# Editing a minibinder against an HMA domain-containing protein

The target is an HMA domain-containing protein from Candidatus Roizmanbacteria.

Target sequence: MVKQLFHVSGIMCGACAYTIQKHFKHLKGVRGASVDFTKKEVVLEYDERKLNQAKIIQSLTPFGYTLQK

Starting binder: SENEAVLKREDLIEMLFALYVSAAGEKASMSKKDIRRLVEEVAGKKEYVTKREIRRALRRLAKLVPGISRAMVRRTVLPAVTYGRIMAALENQ

The predicted pose of the binder on its target:
């Protein structure tokens, strides 16, 4: 298990935080997701054997969110 | 399209309530029941709502809540539609 912080670019609000959190809840390999819309931060706990940083970032592309390490 | 059913009404209610709470802060007086009523005025009690109905519900909420900007409305539509489409695809597996 790896715990990692990501930054979200652009405008973030409670609806965005809800959507991102629900998305990660359904993503295989994610154990936990915490979203702070004020700081534009996402903290993920995930299985590094199933996911990596690139896959996590790519999973949000269809939503229009940009994540950075 | 704008008229394609894409998102569960219950998920829209949750998304709008999350937006409201984040925008209203300590001044939050609307309950989730109030948000549900707003959504039902736009889309009825349909299980799924369309992109047009999502946008219309967001605009109505923004009119009632000064802290919700036009940028927030625009930023919310695409993720809501995308989430709905992904969930629908998962249900068809």
């Amino acid at each position: 298990m790896v715990k990692q912080l990501f930054h979200v670019s652009g405008i973030m609000c409670g609806a965005c935080a809800y959507t991102i959190q629900k998305h990660f809840k359904h993503l295989k390999g994610v154990r936990g997701a915490s979203v702070d819309f004020t700081k534009k931060e996402v903290v993920l706990e995930y299985d590094e054997r199933k996911l990596n940083q690139a896959k996590i970032i790519q999973s949000l592309t269809p939503f229009g969110y940009t994540l950075q390490k | 399209s704008e008229n394609e059913a894409v998102l569960k009404r219950e998920d829209l209610i949750e998304m709008l309530f999350a937006l409201y709470v984040s925008a209203a802060g300590e001044k939050a007086s609307m309950s989730k029941k109030d948000i549900r009523r707003l959504v039902e005025e736009v889309a009825g009690k349909k299980e799924y709502v369309t992109k047009r109905e999502i946008r219309r519900a967001l605009r109505r909420l923004a009119k009632l809540v000064p802290g919700i900007s036009r940028a927030m409305v625009r930023r919310t539509v695409l993720p809501a539609v995308t989430y709905g489409r992904i969930m629908a695809a998962l249900e068809n597996q």

All structures and binding effects here are computed rather than measured, so they may be mistaken.

## 1. S22A + L78V

Binder S22 hydrogen-bonds to the backbone of target G14 and rests against F37, while binder L78 touches target F63. Predicted affinity is lower, so the starting design remains the incumbent. No reliable pose emerges. Alanine cannot make serine's side-chain hydrogen bond, though the shorter valine could also matter.

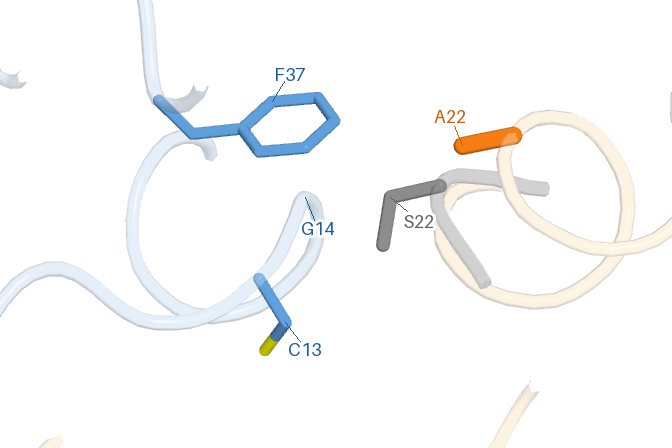
S22A near target C13, G14 and F37, with the old side chain gray, the new one orange and target residues blue. Dashes in these pictures mark polar contacts in a single prediction; only those that persist from model to model count as bonds in the text.

## 2. D11L + A18E

On the binder's first helix, D11 grazes target Y18 and A18 sits against target G14. The pair lowers predicted affinity and leaves the binding mode uncertain. Glutamate may be too bulky so close to the target backbone.

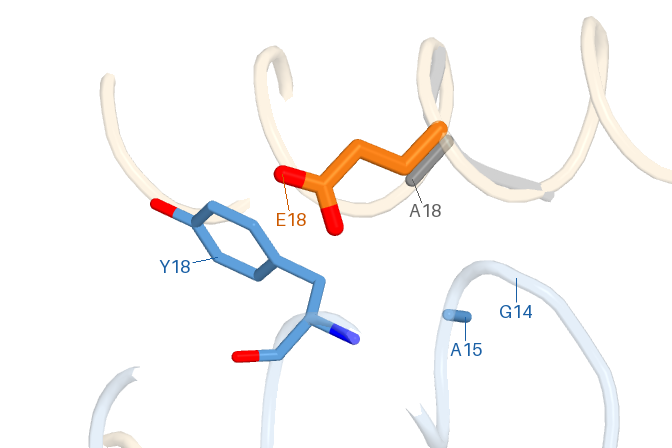
A18E overlaid on the incumbent's pose, near target G14, A15 and Y18.

## 3. A18N + L19K

Binder A18 and L19 meet target G14 and C13, respectively. This candidate has much lower predicted affinity and cannot be placed reliably. Larger or charged polar groups plausibly suit this snug patch poorly.

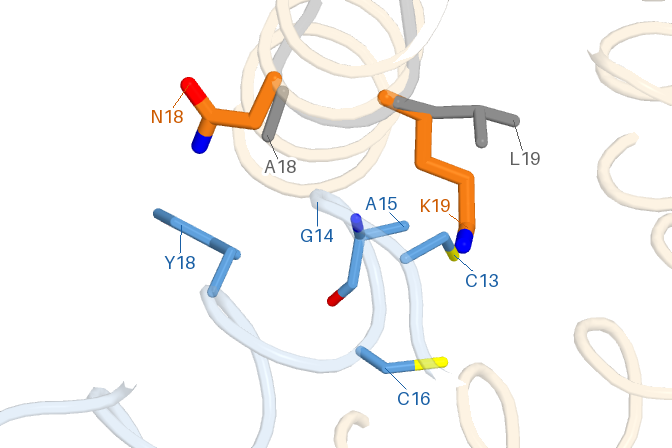
A18N + L19K overlaid on the incumbent's pose, near target C13, G14 and A15.

## 4. R75P + T76F

In the binder's fourth helix, R75 has no lasting contact and T76 brushes target C13 and A15. Predicted affinity comes out lower, with no dependable pose. Proline could disturb the helix, or phenylalanine could crowd the target.

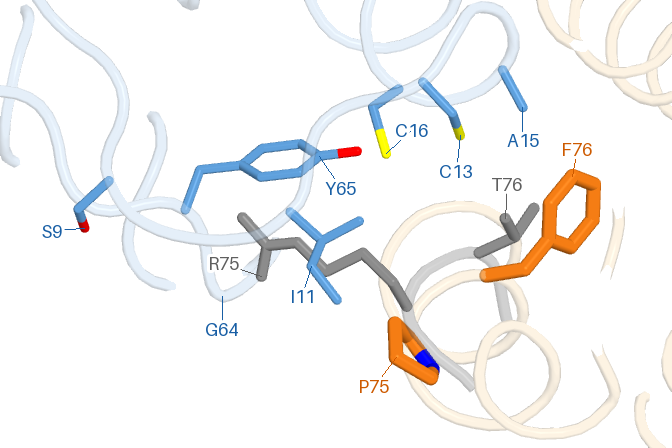
R75P + T76F overlaid on the incumbent's pose, near target C13, A15 and Y65.

## 5. E4S + L78K

Binder E4 lies in a loop, clear of the target, and L78 leans on target F63. Predicted affinity is higher, and this candidate becomes the incumbent.

S4 also makes no steady contact, and K78 only skims target P62. Elsewhere, binder D11 gains a salt bridge to target K22. Leucine's contact with F63 appears dispensable, and the new charge pair may help, but neither edit can be credited alone.

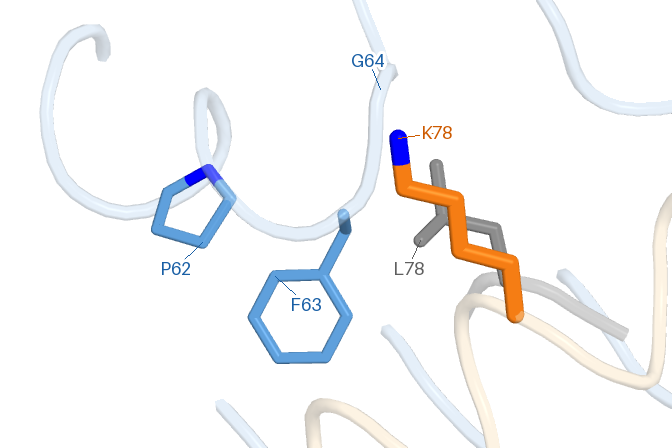
L78K beside target P62, F63 and G64.

## 6. M15K + R75Y

In the new incumbent, M15 lies against target Y18 and T19, and R75 now reaches target G10 and M12. The edits give much lower predicted affinity and no trustworthy pose. Lysine brings charge to a greasy contact, while tyrosine lacks arginine's charge and flexibility, so either could be responsible.

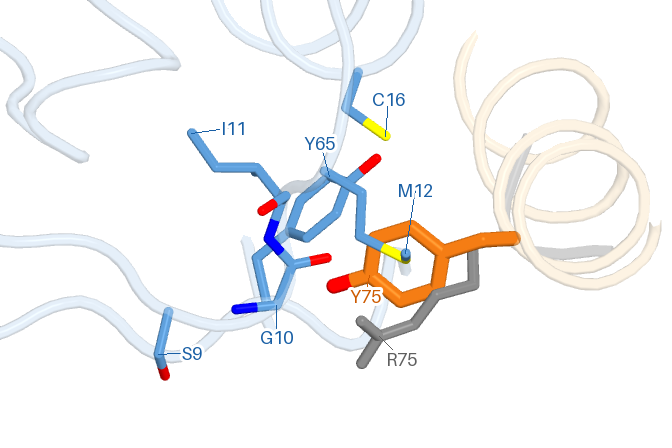
R75Y overlaid on the incumbent's pose, near target G10, M12 and Y65.

## 7. T82I + M87K

Binder T82 touches target P62 and F63 and hydrogen-bonds to the P62 backbone. Binder M87 rests on target H26. Predicted affinity is far lower, and the placement is unresolved. Isoleucine removes a hydroxyl and adds bulk, and lysine may cover the histidine ring less well than methionine.

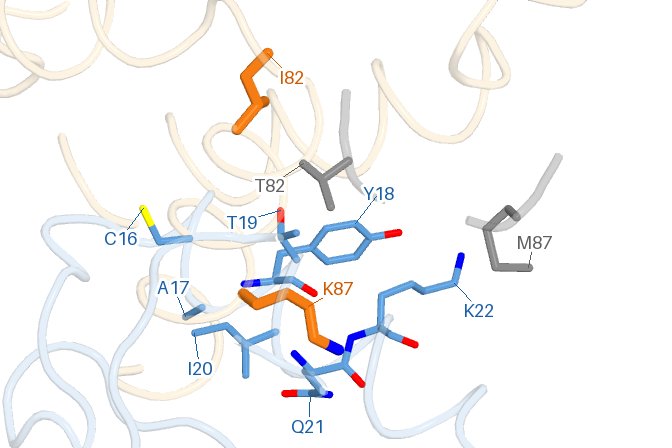
T82I + M87K overlaid on the incumbent's pose, near target Y18, T19 and K22.

## 8. D11E + S22N

Binder D11 pairs with target K22, and binder S22 contacts target F37 and bonds to the G14 backbone. Here predicted affinity is sharply lower, without a convincing pose. Both edits keep polarity but add size, suggesting that at least one site needs a short side chain.

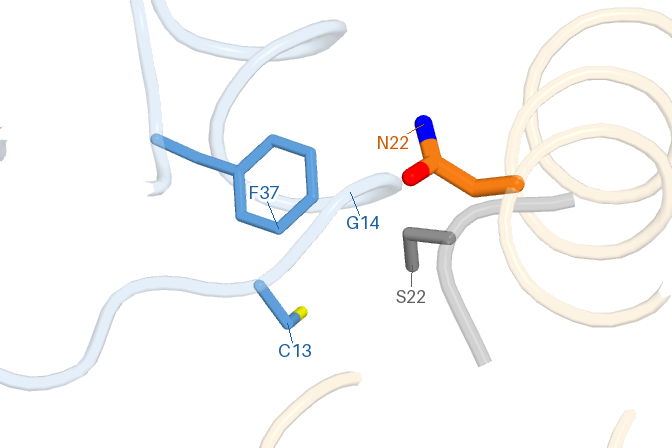
S22N near target C13, G14 and F37.

## 9. T76Y + Y83Q

Binder T76 lightly touches target C13 and A15, while binder Y83 spans target K22, H23 and F63. The result is much lower predicted affinity and an uncertain complex. Glutamine gives up a broad aromatic face, and a ring at 76 may not fit.

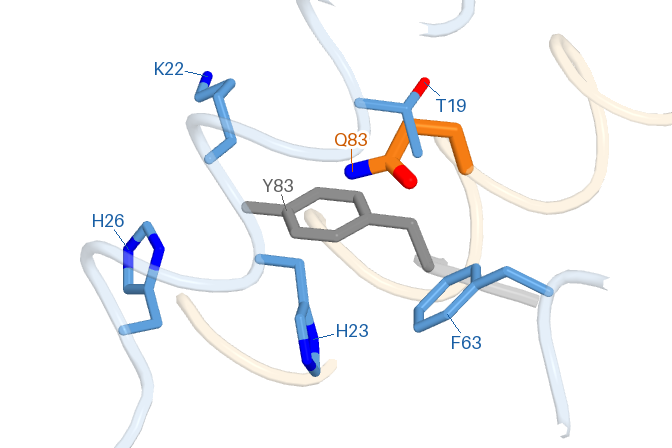
Y83Q among target T19, K22, H23, H26 and F63.

## 10. T82W + Y83W

These binder neighbors together cover target P62, F63, K22 and H23. With both replaced, predicted affinity is far lower, and no clear pose forms. Two adjacent tryptophans probably need more room than this surface offers.

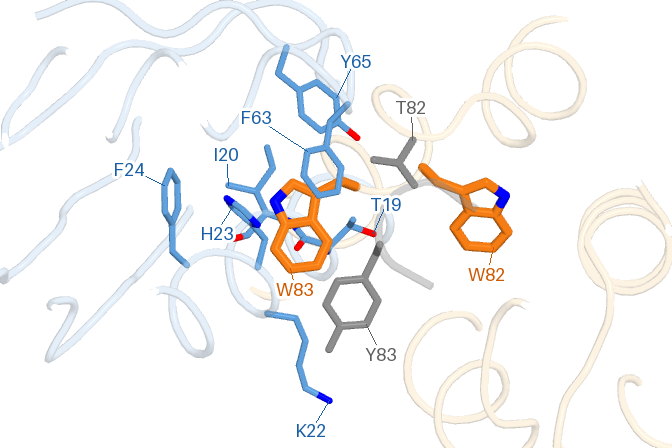
T82W + Y83W overlaid on the incumbent's pose, near target K22, H23 and F63.

## 11. T76A + Q93S

Binder T76 grazes target C13 and A15, and the terminal Q93 has no steady partner. Predicted affinity is much lower, and the pose is unreliable. Such sparse contacts do not explain a loss this large.

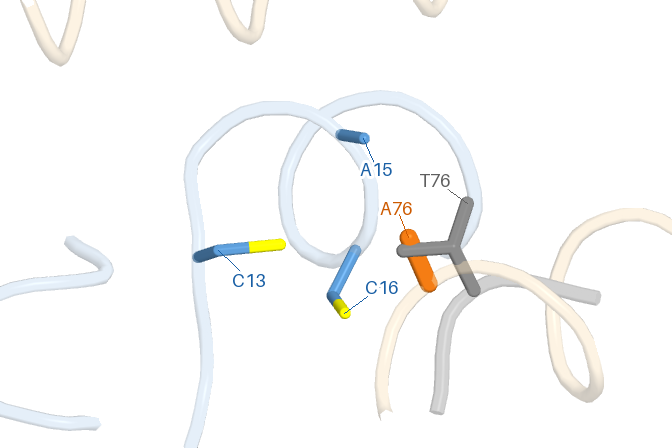
T76A near target C13, A15 and C16.

## 12. M15L + I86L

Binder M15 contacts target Y18 and T19, and binder I86 contacts target F63. These conservative edits yield lower predicted affinity.

L86 keeps F63, but L15 trades T19 for target A15. Binder A18 shifts from target G14 to Y18, binder L19 picks up A15, and the D11 salt bridge disappears. Branched leucine may seat the first helix differently from flexible methionine.

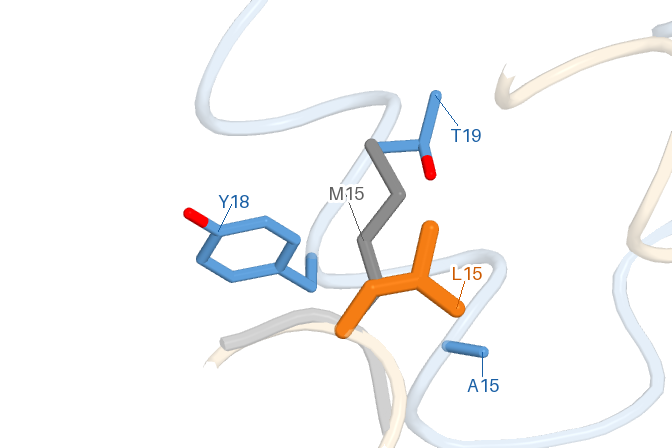
M15L beside target A15, Y18 and T19.

## 13. R75H + P79E

Binder R75 lies along target G10 and M12, and binder P79 sits on target Y65. Predicted affinity is lower than the incumbent's.

H75 touches target M12 and C16, while E79 contacts C16 and hydrogen-bonds to target T19 and Y65. However, binder T82 loses both its packing and its bond to target P62, and binder Y83 exchanges target H23 for T19. The new bonds may not repay that rearrangement or the loss of arginine.

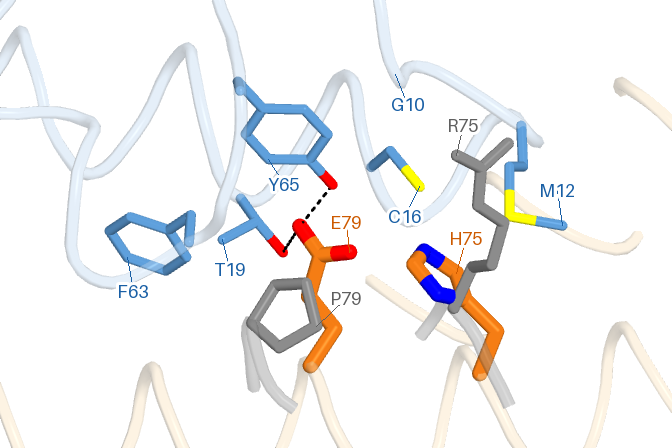
R75H + P79E near target M12, C16, T19 and Y65.

## 14. L19K + I86L

Binder L19 rests on target C13, and binder I86 on target F63. The candidate's predicted affinity is far lower, with no settled pose. L86 kept its contact in candidate 12, whereas both candidates containing K19 fare very poorly. That points toward charge beside the cysteine as the problem, without isolating it.

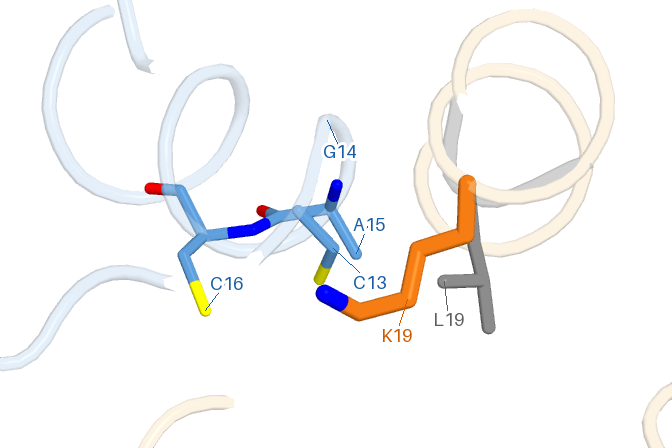
L19K overlaid on the incumbent's pose, near target C13, G14 and A15.

## 15. R9K + P79D

Binder R9 makes no lasting target contact, and P79 touches target Y65. Predicted affinity is much higher, making this the incumbent, with the edits from candidate 5 retained.

K9 stays clear of the target. D79 lies against target F63 and Y65 and hydrogen-bonds to the tyrosine. Binder R75 now bonds to Y65 and the F63 backbone, and binder Y83 to target H26. Binder M72 reaches target C13, L19 adds target A15, and A18 moves from target G14 to Y18. Binder S22 loses target F37, and T82 loses its backbone bond.

Aspartate is the likelier contributor, although R9K accompanies it. Its short carboxylate may organize the polar contacts around Y65, and removing proline may relax the helix. The longer glutamate also bonded to Y65 in candidate 13, but without arginine at 75.

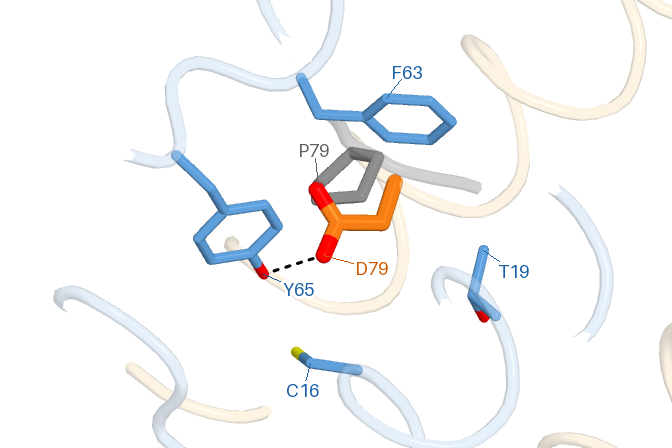
P79D among target C16, T19, F63 and Y65.

## 16. E10D + V21R

Both positions are on the binder's first helix, and neither steadily touches the target. Predicted affinity is about the same, so the incumbent stays. The replacements make no contacts either, which probably explains the tolerance.

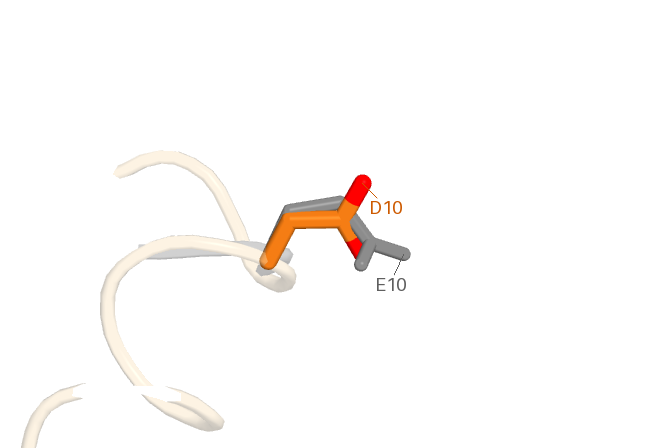
E10D, with no target residue close enough to draw.

## 17. A5P + K63R

Binder A5, in a loop, and K63, in the third helix, lie outside the interface. Predicted affinity is essentially unchanged, and the edits are not kept. Neither new residue reaches the target, though binder S22 regains target F37 with no evident benefit.

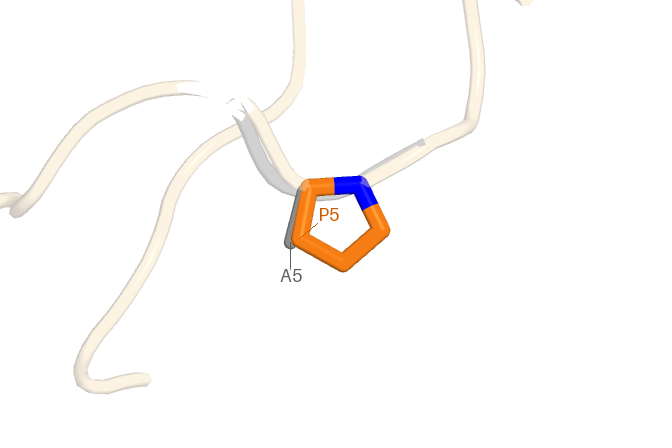
A5P, with no target residue near enough to show.

## 18. L19I + Y83Q

Binder L19 touches target C13 and A15. Binder Y83 now covers target T19, K22, H23, H26 and F63, with a hydrogen bond to H26. The pair brings much lower predicted affinity.

I19 keeps only C13, and Q83 only K22 and F63. Among other shifts, binder D11 bonds to target Y18 while binder M15 loses target T19. As in candidate 9, losing the tyrosine's broad coverage is a likely cost, though I19 may contribute.

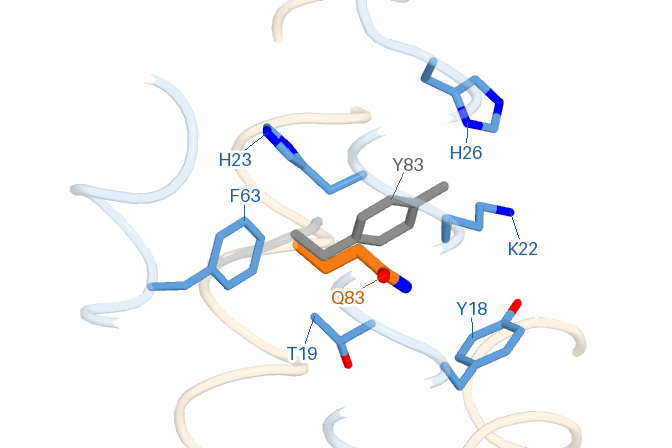
Y83Q near target T19, K22, H23, H26 and F63.

## 19. L12F + D79N

Binder L12 has no steady target contact, while D79 touches target F63 and hydrogen-bonds to Y65. Predicted affinity ends up far lower.

F12 makes no target contact. N79 keeps the Y65 bond but trades F63 for target T19. Binder R75 loses its bonds to F63 and Y65, bonding to the target's G10 backbone instead. Aspartate's charge may therefore hold the arginine in position, although F12 could also disturb the binder's own packing.

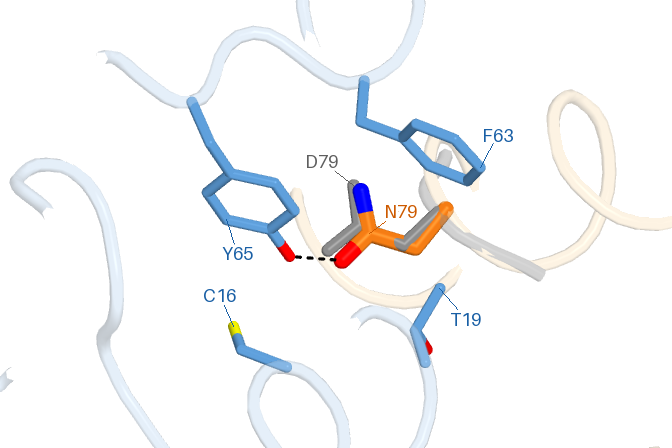
D79N near target C16, T19, F63 and Y65.

## What this target wants

The best design is candidate 15, carrying E4S + R9K + L78K + P79D, with much higher predicted affinity than the start and a confidently modelled interface.

Final binder: SENSAVLKKEDLIEMLFALYVSAAGEKASMSKKDIRRLVEEVAGKKEYVTKREIRRALRRLAKLVPGISRAMVRRTVKDAVTYGRIMAALENQ

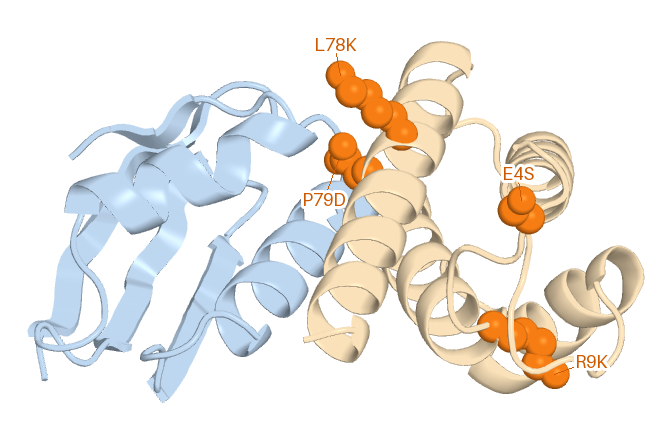
The final complex, with the target pale blue, the binder pale orange and side chains that differ from the start as orange spheres.

The predictions favor an interface carried by the binder's first and fourth helices, though paired edits make each preference an inference. On the first, they favor aspartate at 11 facing target K22, flexible methionine at 15 over target Y18 and T19, and leucine at 19 against target C13 and A15. Small residues suit 18 and 22, with the serine at 22 bonding to the target's G14 backbone.

On the fourth, they favor arginine at 75 and aspartate at 79 around target Y65 and F63, threonine at 76 and 82, and tyrosine at 83 across the target's T19 to H26 surface. Hydrophobic I86 and M87 cover target F63 and H26, respectively, while position 78 accepts lysine.

The predictions argue against lysine at 15, 19 or 87, added bulk at 18, 22, 76 or 82, and replacing R75, D79 or Y83. Outside the interface, positions 5, 10, 21 and 63 tolerate the edits tried but offer no predicted gain.